The target was a bacterial toxin of the BrnT family, possibly a single domain of it, and the binder was a helical miniprotein of 71 residues.

Target sequence: MELIEFEWDDHKASMNRQKHGISFAEAVTIWKDDSALEIADPDHSDDEDRWIRLGMTDQFKTLVVVFVEKSPGIRVRVISARKATSKENEQYFARRL

Starting binder: HNFSPSEKSTMHAFADQLLKLAKQKDKKSLKLLLEEFRDYMKEVFAENGLGDTAEDNFQDIRDALIAIANQ

The predicted pose of the binder on its target:
């Protein structure tokens, strides 16, 4: 089990909860999902390399989480989190197994 | 919210078997197992104080699996 340190801006976390209904504390549980998918996010990499993780939380809810690696495999900064769309959820399950 | 290791393992086993049936296009078996999974999710979520979210989370999983089975 990897030890990953998660961080975020509390103001952005509050805005994300208001906008999407998802807390960053729940969002980071998708790092426990061995079936999660990651892709680079070239559209939003002006300041730092951004990544997208599509994964399932401990409550069996599929999320899309945008993040930056502050230290690869060690520190992750969460930028945003939202519920996966139907198509994204289908992609998640199609690649699982 | 802390599902037990046994509860987590059982839910993941359901999800894996459901996905297998969906990929095989076995819609009759998929429908039957989805009903069992729904009942299990509702029971486990309720026991852990999450009863209000169980149905929504189940429907999202069901819709994804049905879409795969219909491909």
């Amino acid at each position: 089990m990897e030890l990953i340190e998660f961080e975020w801006d509390d103001h952005k976390a509050s805005m994300n909860r208001q906008k999407h209904g998802i807390s960053f504390a729940e969002a980071v549980t998708i790092w426990k999902d061995d079936s999660a998918l990651e892709i680079a996010d070239p559209d939003h990499s002006d300041d730092e390399d951004r990544w997208i993780r599509l994964g399932m939380t401990d409550q069996f809810k599929t999320l899309v989480v945008v993040f930056v690696e502050k230290s690869p495999g060690i520190r992750v900064r969460v930028i945003s989190a939202r519920k996966a769309t139907s198509k994204e959820n289908e992609q998640y399950f199609a690649r699982r197994l | 919210h802390n599902f037990s290791p046994s509860e987590k393992s059982t839910m993941h086993a359901f999800a894996d078997q459901l996905l297998k049936l969906a990929k095989q296009k076995d819609k009759k078996s998929l429908k039957l197992l989805l009903e069992e999974f729904r009942d299990y999710m509702k029971e486990v979520f309720a026991e852990n104080g999450l009863g209000d979210t169980a149905e929504d989370n189940f429907q999202d999983i069901r819709d994804a699996l049905i879409a795969i089975a219909n491909q």

The site on the target combined a strand and loop around D58, Q59 and F60 with the C-terminal stretch from N89 to L97. It offered aromatic surface at F60 and F93, bordered by the charges of K83, E90 and R96, and the binder approached it mainly with helices 1 and 3. All structures and binding outcomes described here were computed, and none was measured. Each trial made replacements in the best binder so far, termed the reference.

The first trial made L50I in helix 3, where the leucine lay against target Q59. Introduced into the binder, it compromised the predicted affinity, and no reliable binding mode emerged. Isoleucine is as large as leucine but branches nearer the backbone, so shape may have mattered here.

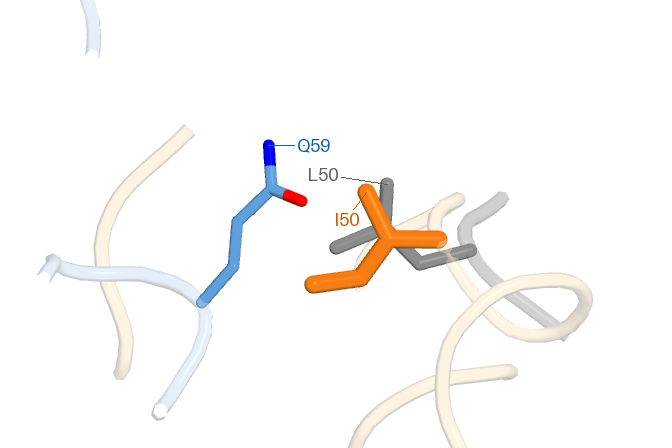
L50I beside target Q59, with the old side chain in gray, the new one in orange and the target's residues in blue. Dashes in these pictures mark polar contacts in a single prediction; the description keeps to bonds found in a majority of the models.

D16N+K23R altered two helix 1 residues: D16 formed a salt bridge with target R96, and K23 hydrogen-bonded to the backbone of target A94. With this pair, the computed affinity fell, and the binder's placement became uncertain. Asparagine lacks the charge for a salt bridge, a plausible cost, although the arginine may also have contributed.

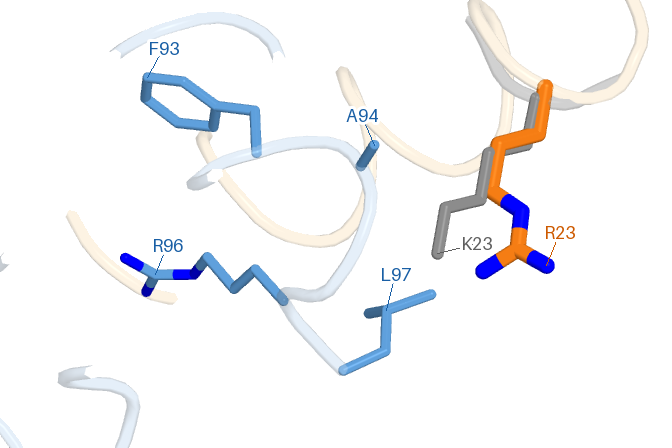
K23R near target F93, A94, R96 and L97.

K23F+N57H+I68D replaced the same lysine along with two helix 3 residues: N57, hydrogen-bonded to the backbone of target Q59, and I68, resting on target F93 and A94. The set appeared unfavorable to predicted binding and gave no dependable complex. Phenylalanine cannot supply the lysine's hydrogen bond, and aspartate suits an apolar patch poorly, but the effects could not be separated.

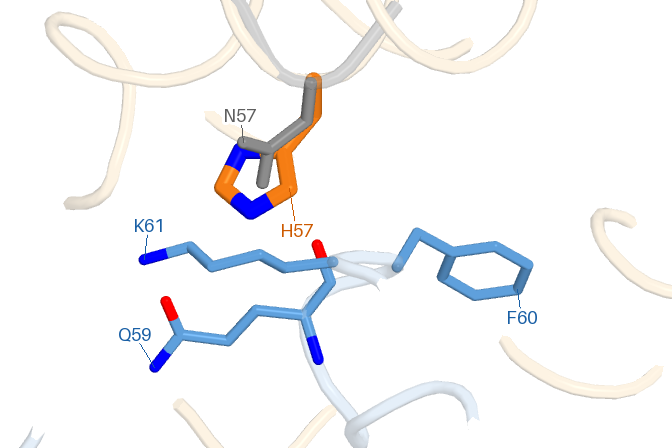
N57H near target Q59, F60 and K61, with the variant laid onto the earlier design's pose.

M11W exchanged a helix 1 methionine that packed against target F60. The variant was predicted to bind more loosely than the reference and could not be placed with confidence. The rigid indole may have been too bulky for a space that flexible methionine could occupy.

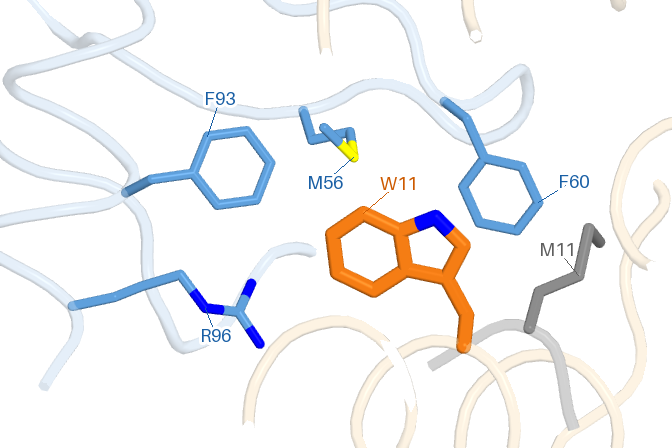
M11W among target M56, F60, F93 and R96.

D16K+A64Y changed the partner of target R96 and a helix 3 alanine lying against target N89 and F93. Modelled binding worsened, again without a trustworthy arrangement of the chains. Lysine could have repelled R96, and tyrosine could have crowded the close approach that alanine allowed. The starting binder remained the reference.

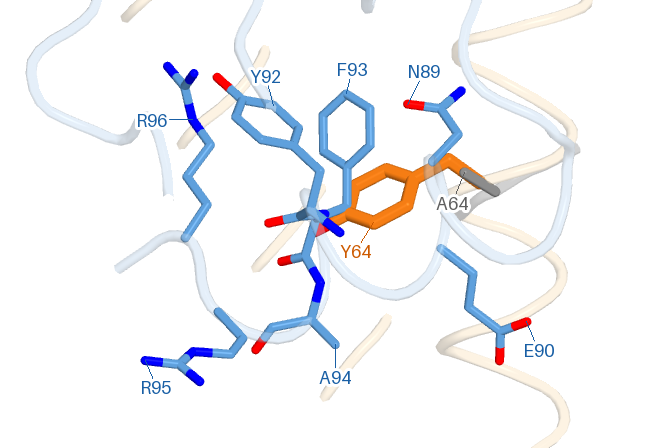
A64Y beside target residues including N89, E90 and F93, with the variant laid onto the earlier design's pose.

In N2H+L19V+T53R, only L19 of helix 1 had steady partners beforehand, target R96 and L97; N2 lay in the N-terminal loop and T53 in helix 3. Put simply, the combination was predicted to make the binder hold the target far more tightly, and it became the reference. V19 kept both contacts and H2 made none, while R53 packed against and hydrogen-bonded to target Q59. In later models of this design, R53 also formed a salt bridge with target E26, and V19 touched target F93. The arginine's reach offered an attractive explanation, although it was not tested alone.

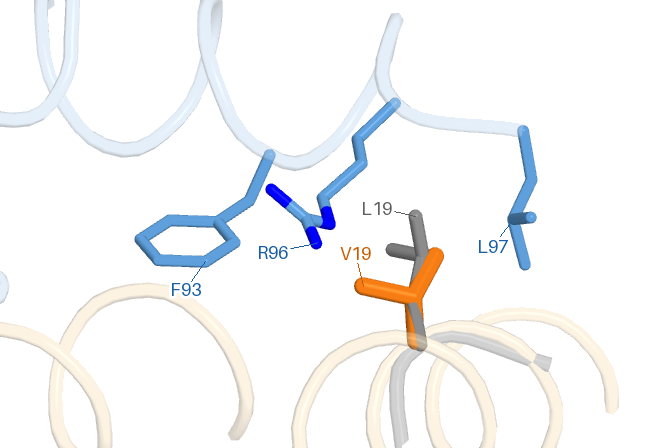
L19V beside target F93, R96 and L97.

M11L returned to the methionine on target F60. This replacement improved the predicted affinity and was carried forward. Leucine preserved the contact, and binder I61 now met the same ring. A compact aliphatic side chain, less flexible than methionine and smaller than tryptophan, probably fitted this space more snugly.

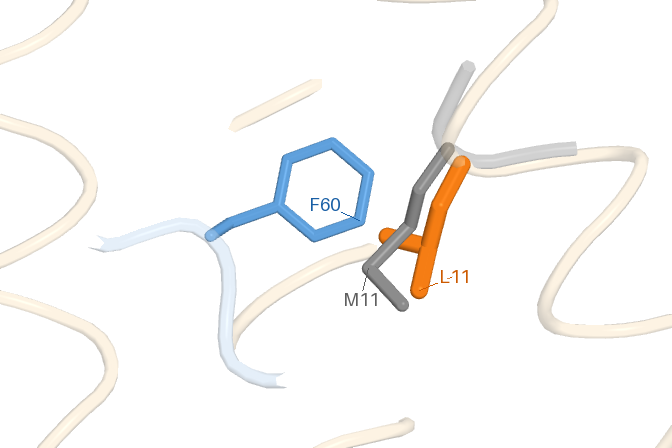
M11L against target F60.

F45Q+R53Q replaced a helix 2 phenylalanine that packed on target Q59 and the arginine that engaged target E26 and Q59. With both glutamines, the computed affinity fell sharply. Q45 had no steady partner, and Q53 hydrogen-bonded to target K61 instead. Binder H12 also lost its packing on target F60. New contacts by binder F3 and A15 apparently did not make up for the missing ring and charge.

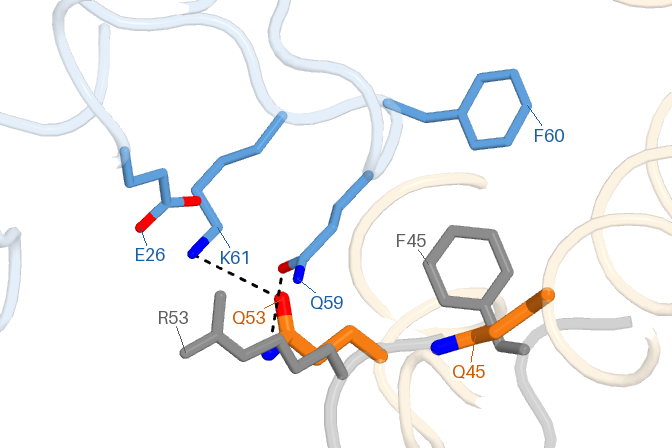
R53Q and F45Q near target E26, Q59, F60 and K61.

L65F enlarged a helix 3 residue in contact with target F93. It seemed strongly unfavorable to binding in the prediction. F65 still touched F93, but contacts were redistributed elsewhere: binder F3 replaced F45 on target Q59, for example, and binder K23 lost its hydrogen bond to the backbone of target R96. The larger ring may have disturbed the seating of the helices.

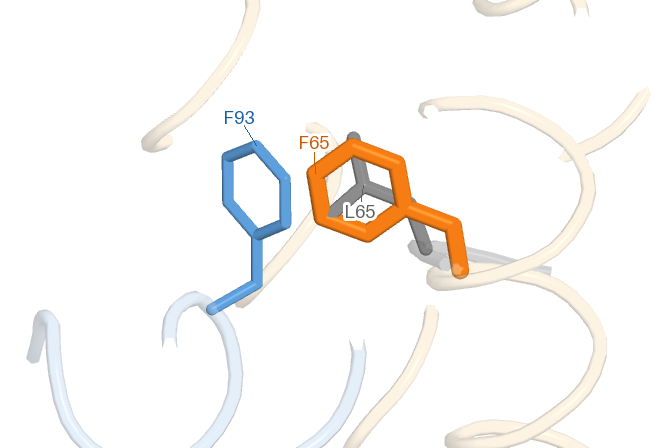
L65F against target F93.

V19L+R53T restored two starting residues, replacing the valine on target F93, R96 and L97 and the arginine paired with target E26 and Q59. This variant was predicted to be much looser than the reference. L19 no longer touched L97, and T53 had no steady partner. Since H2 was still present, the earlier gain probably owed more to V19, R53 or both.

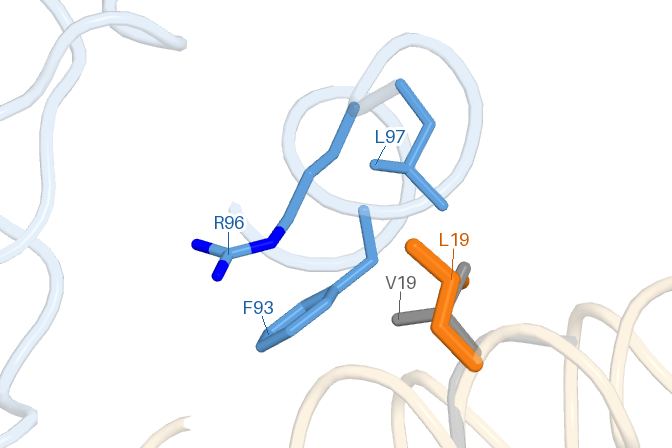
V19L beside target F93, R96 and L97.

M41Q+L50F changed a helix 2 methionine that only grazed target F60 and the leucine on target Q59. Modelled binding worsened greatly. Both new residues kept similar contacts, but binder F45 lost Q59, and binder N57 lost its bond to the Q59 backbone and its packing on target F60. As with isoleucine, a different shape at position 50 may have fitted poorly, though the polar glutamine could share responsibility.

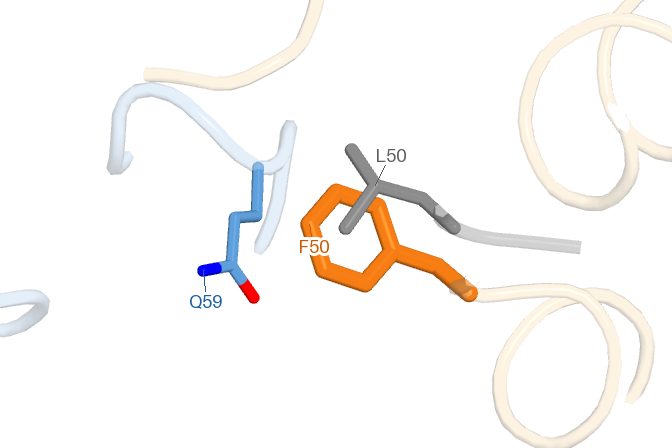
L50F against target Q59.

S9A altered a helix 1 serine with no steady target contact. The binder was predicted to hold the target about as well as before, and the replacement was not retained. Alanine likewise found no partner, consistent with a position outside the interface.

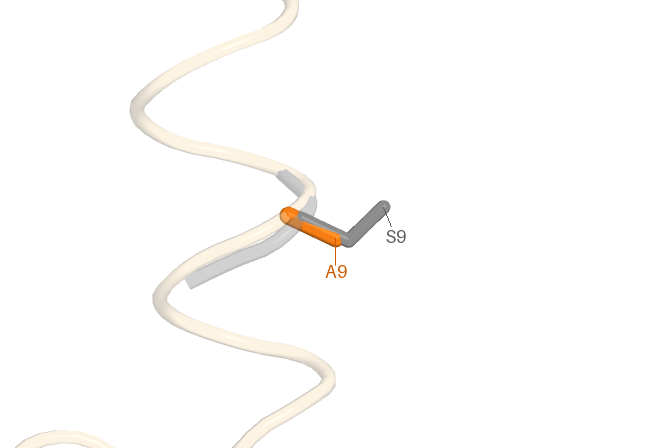
S9A, with no target residue close enough to be drawn.

L11F+F37A+M41K changed the leucine on target F60 and two helix 2 residues at the fringe of that ring. Together they severely compromised the predicted affinity. F11 and K41 contacted F60, K41 also hydrogen-bonded to the backbone of target D58, and A37 had no steady partner. However, the binder shifted, and its R53 lost the bonds to target E26 and Q59. Redistributing bulk and adding charge around F60 may have forced a poorer orientation.

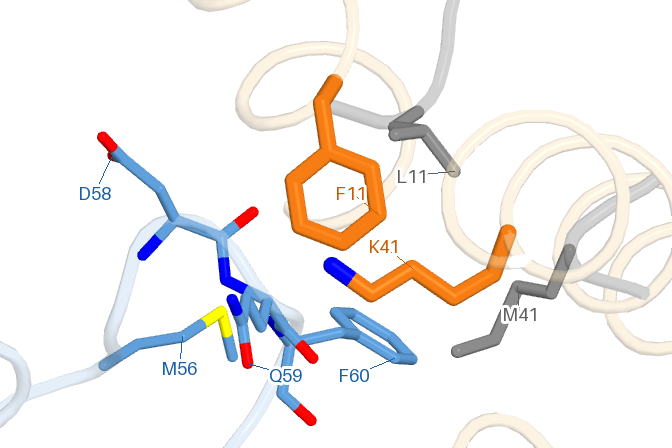
M41K and L11F near target M56, D58, Q59 and F60.

V19L+F37R replaced the valine on target F93, R96 and L97 and the phenylalanine that brushed target F60. With this pair, the computed affinity fell steeply, and no credible binding mode remained. Leucine might again have fitted less well than valine, or arginine might have disrupted the apolar surroundings of F60.

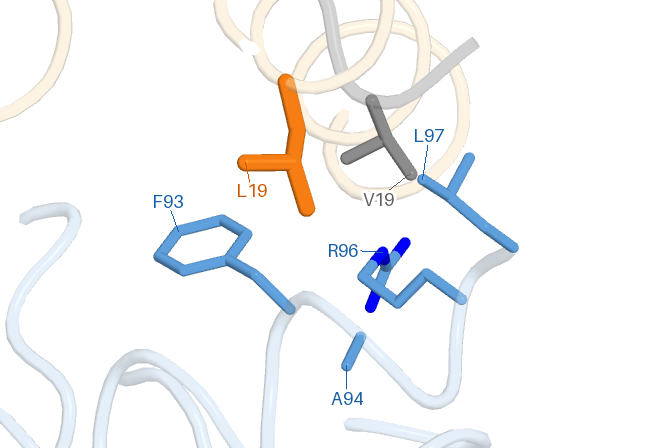
V19L near target F93, A94, R96 and L97.

D16E lengthened the aspartate that paired with target R96 and touched target L97. It appeared unfavorable to modelled binding. Despite keeping the charge, E16 made no steady contact; binder H12 also lost its hydrogen bond to R96, and binder V19 lost L97. Together with the asparagine and lysine variants, this suggested that the position needed both a negative charge and a short reach.

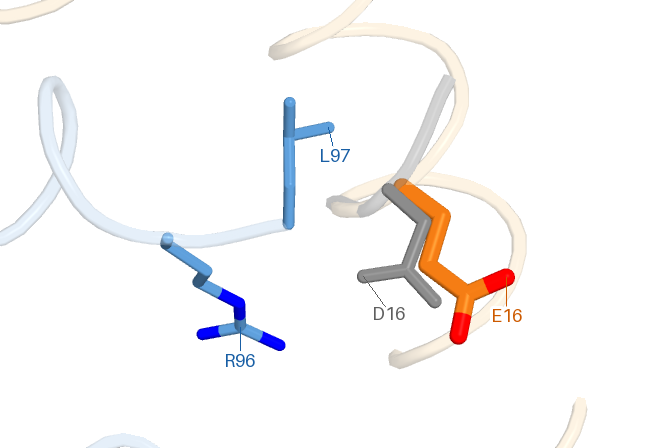
D16E beside target R96 and L97.

L11D+R53Q replaced the leucine on target F60 and the arginine bound to target E26 and Q59. The variant was predicted to be far looser than the reference. D11 remained against F60, while Q53 only skimmed Q59. The binder moved, bringing its F37, Y40 and M41 onto F60 as its H12, N57 and I61 withdrew. A carboxylate against an aromatic face and the missing salt bridge were both plausible costs.

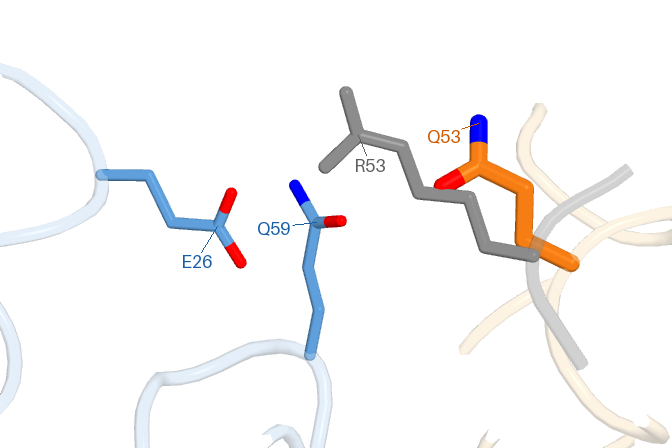
R53Q near target E26 and Q59.

A15I+M41F enlarged two marginal residues: A15 in helix 1 lightly touched target F60 and R96, and M41 grazed F60. Predicted binding improved, and the pair was retained. I15 packed on target F60, F93 and R96, and F41 settled against F60. Binder F3 and F45 also reached that ring, while N57 and I61 left it. The added apolar bulk probably filled loosely packed space, although neither replacement was tested alone.

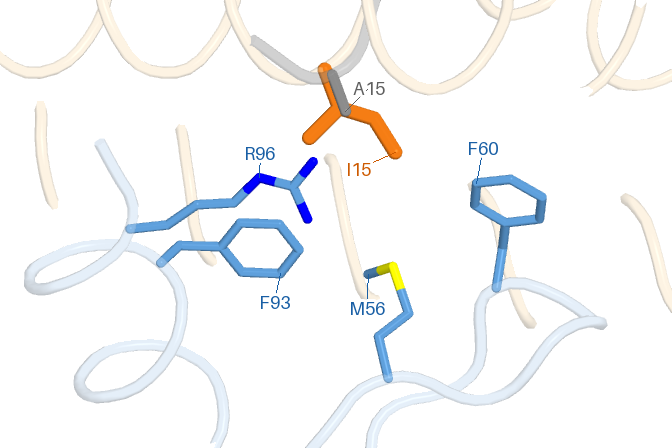
A15I among target M56, F60, F93 and R96.

The best design overall was therefore N2H+M11L+A15I+L19V+M41F+T53R, predicted to bind far better than the starting binder and modelled with a confident interface.

Final binder: HHFSPSEKSTLHAFIDQLVKLAKQKDKKSLKLLLEEFRDYFKEVFAENGLGDRAEDNFQDIRDALIAIANQ

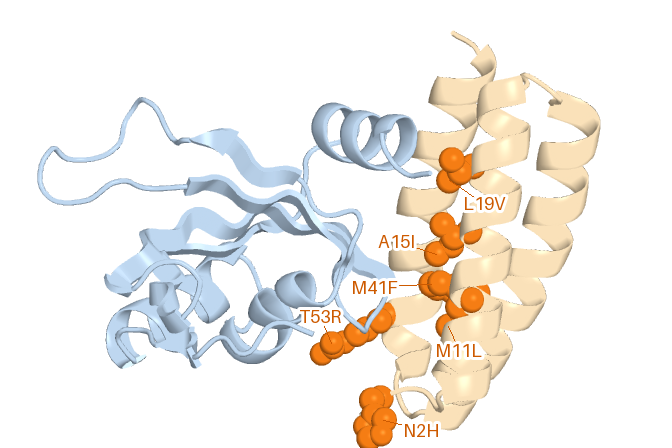
The whole final complex, with the target in pale blue, the binder in pale orange and the side chains that differ from the start as orange spheres.

The predictions favored a fitted apolar enclosure for the target's two phenylalanines. Binder L11, I15 and F41 surrounded target F60, supported by F3, H12 and F45, while binder I15, I61, A64, L65 and I68 covered target F93. Bulk appeared welcome where contact had been marginal, at binder positions 15 and 41 together. Aromatic replacements at the already packed positions 11 and 65 were disfavored even alone, and those at 50 and 64 in combination.

At the rim, the predictions favored a short aspartate at binder position 16 for target R96, with valine nearby at 19, and a long arginine at 53 for target E26 and Q59, with F45 and L50 also against Q59. Binder K23 and N57 bonded to the target's backbone, while binder D60 and Q71, never varied, paired with target K83 and E90. The changes to avoid were added charge or polarity against the aromatic patch, loss of the binder's D16 or R53, and even conservative replacements that altered reach or branching at positions 16 and 50.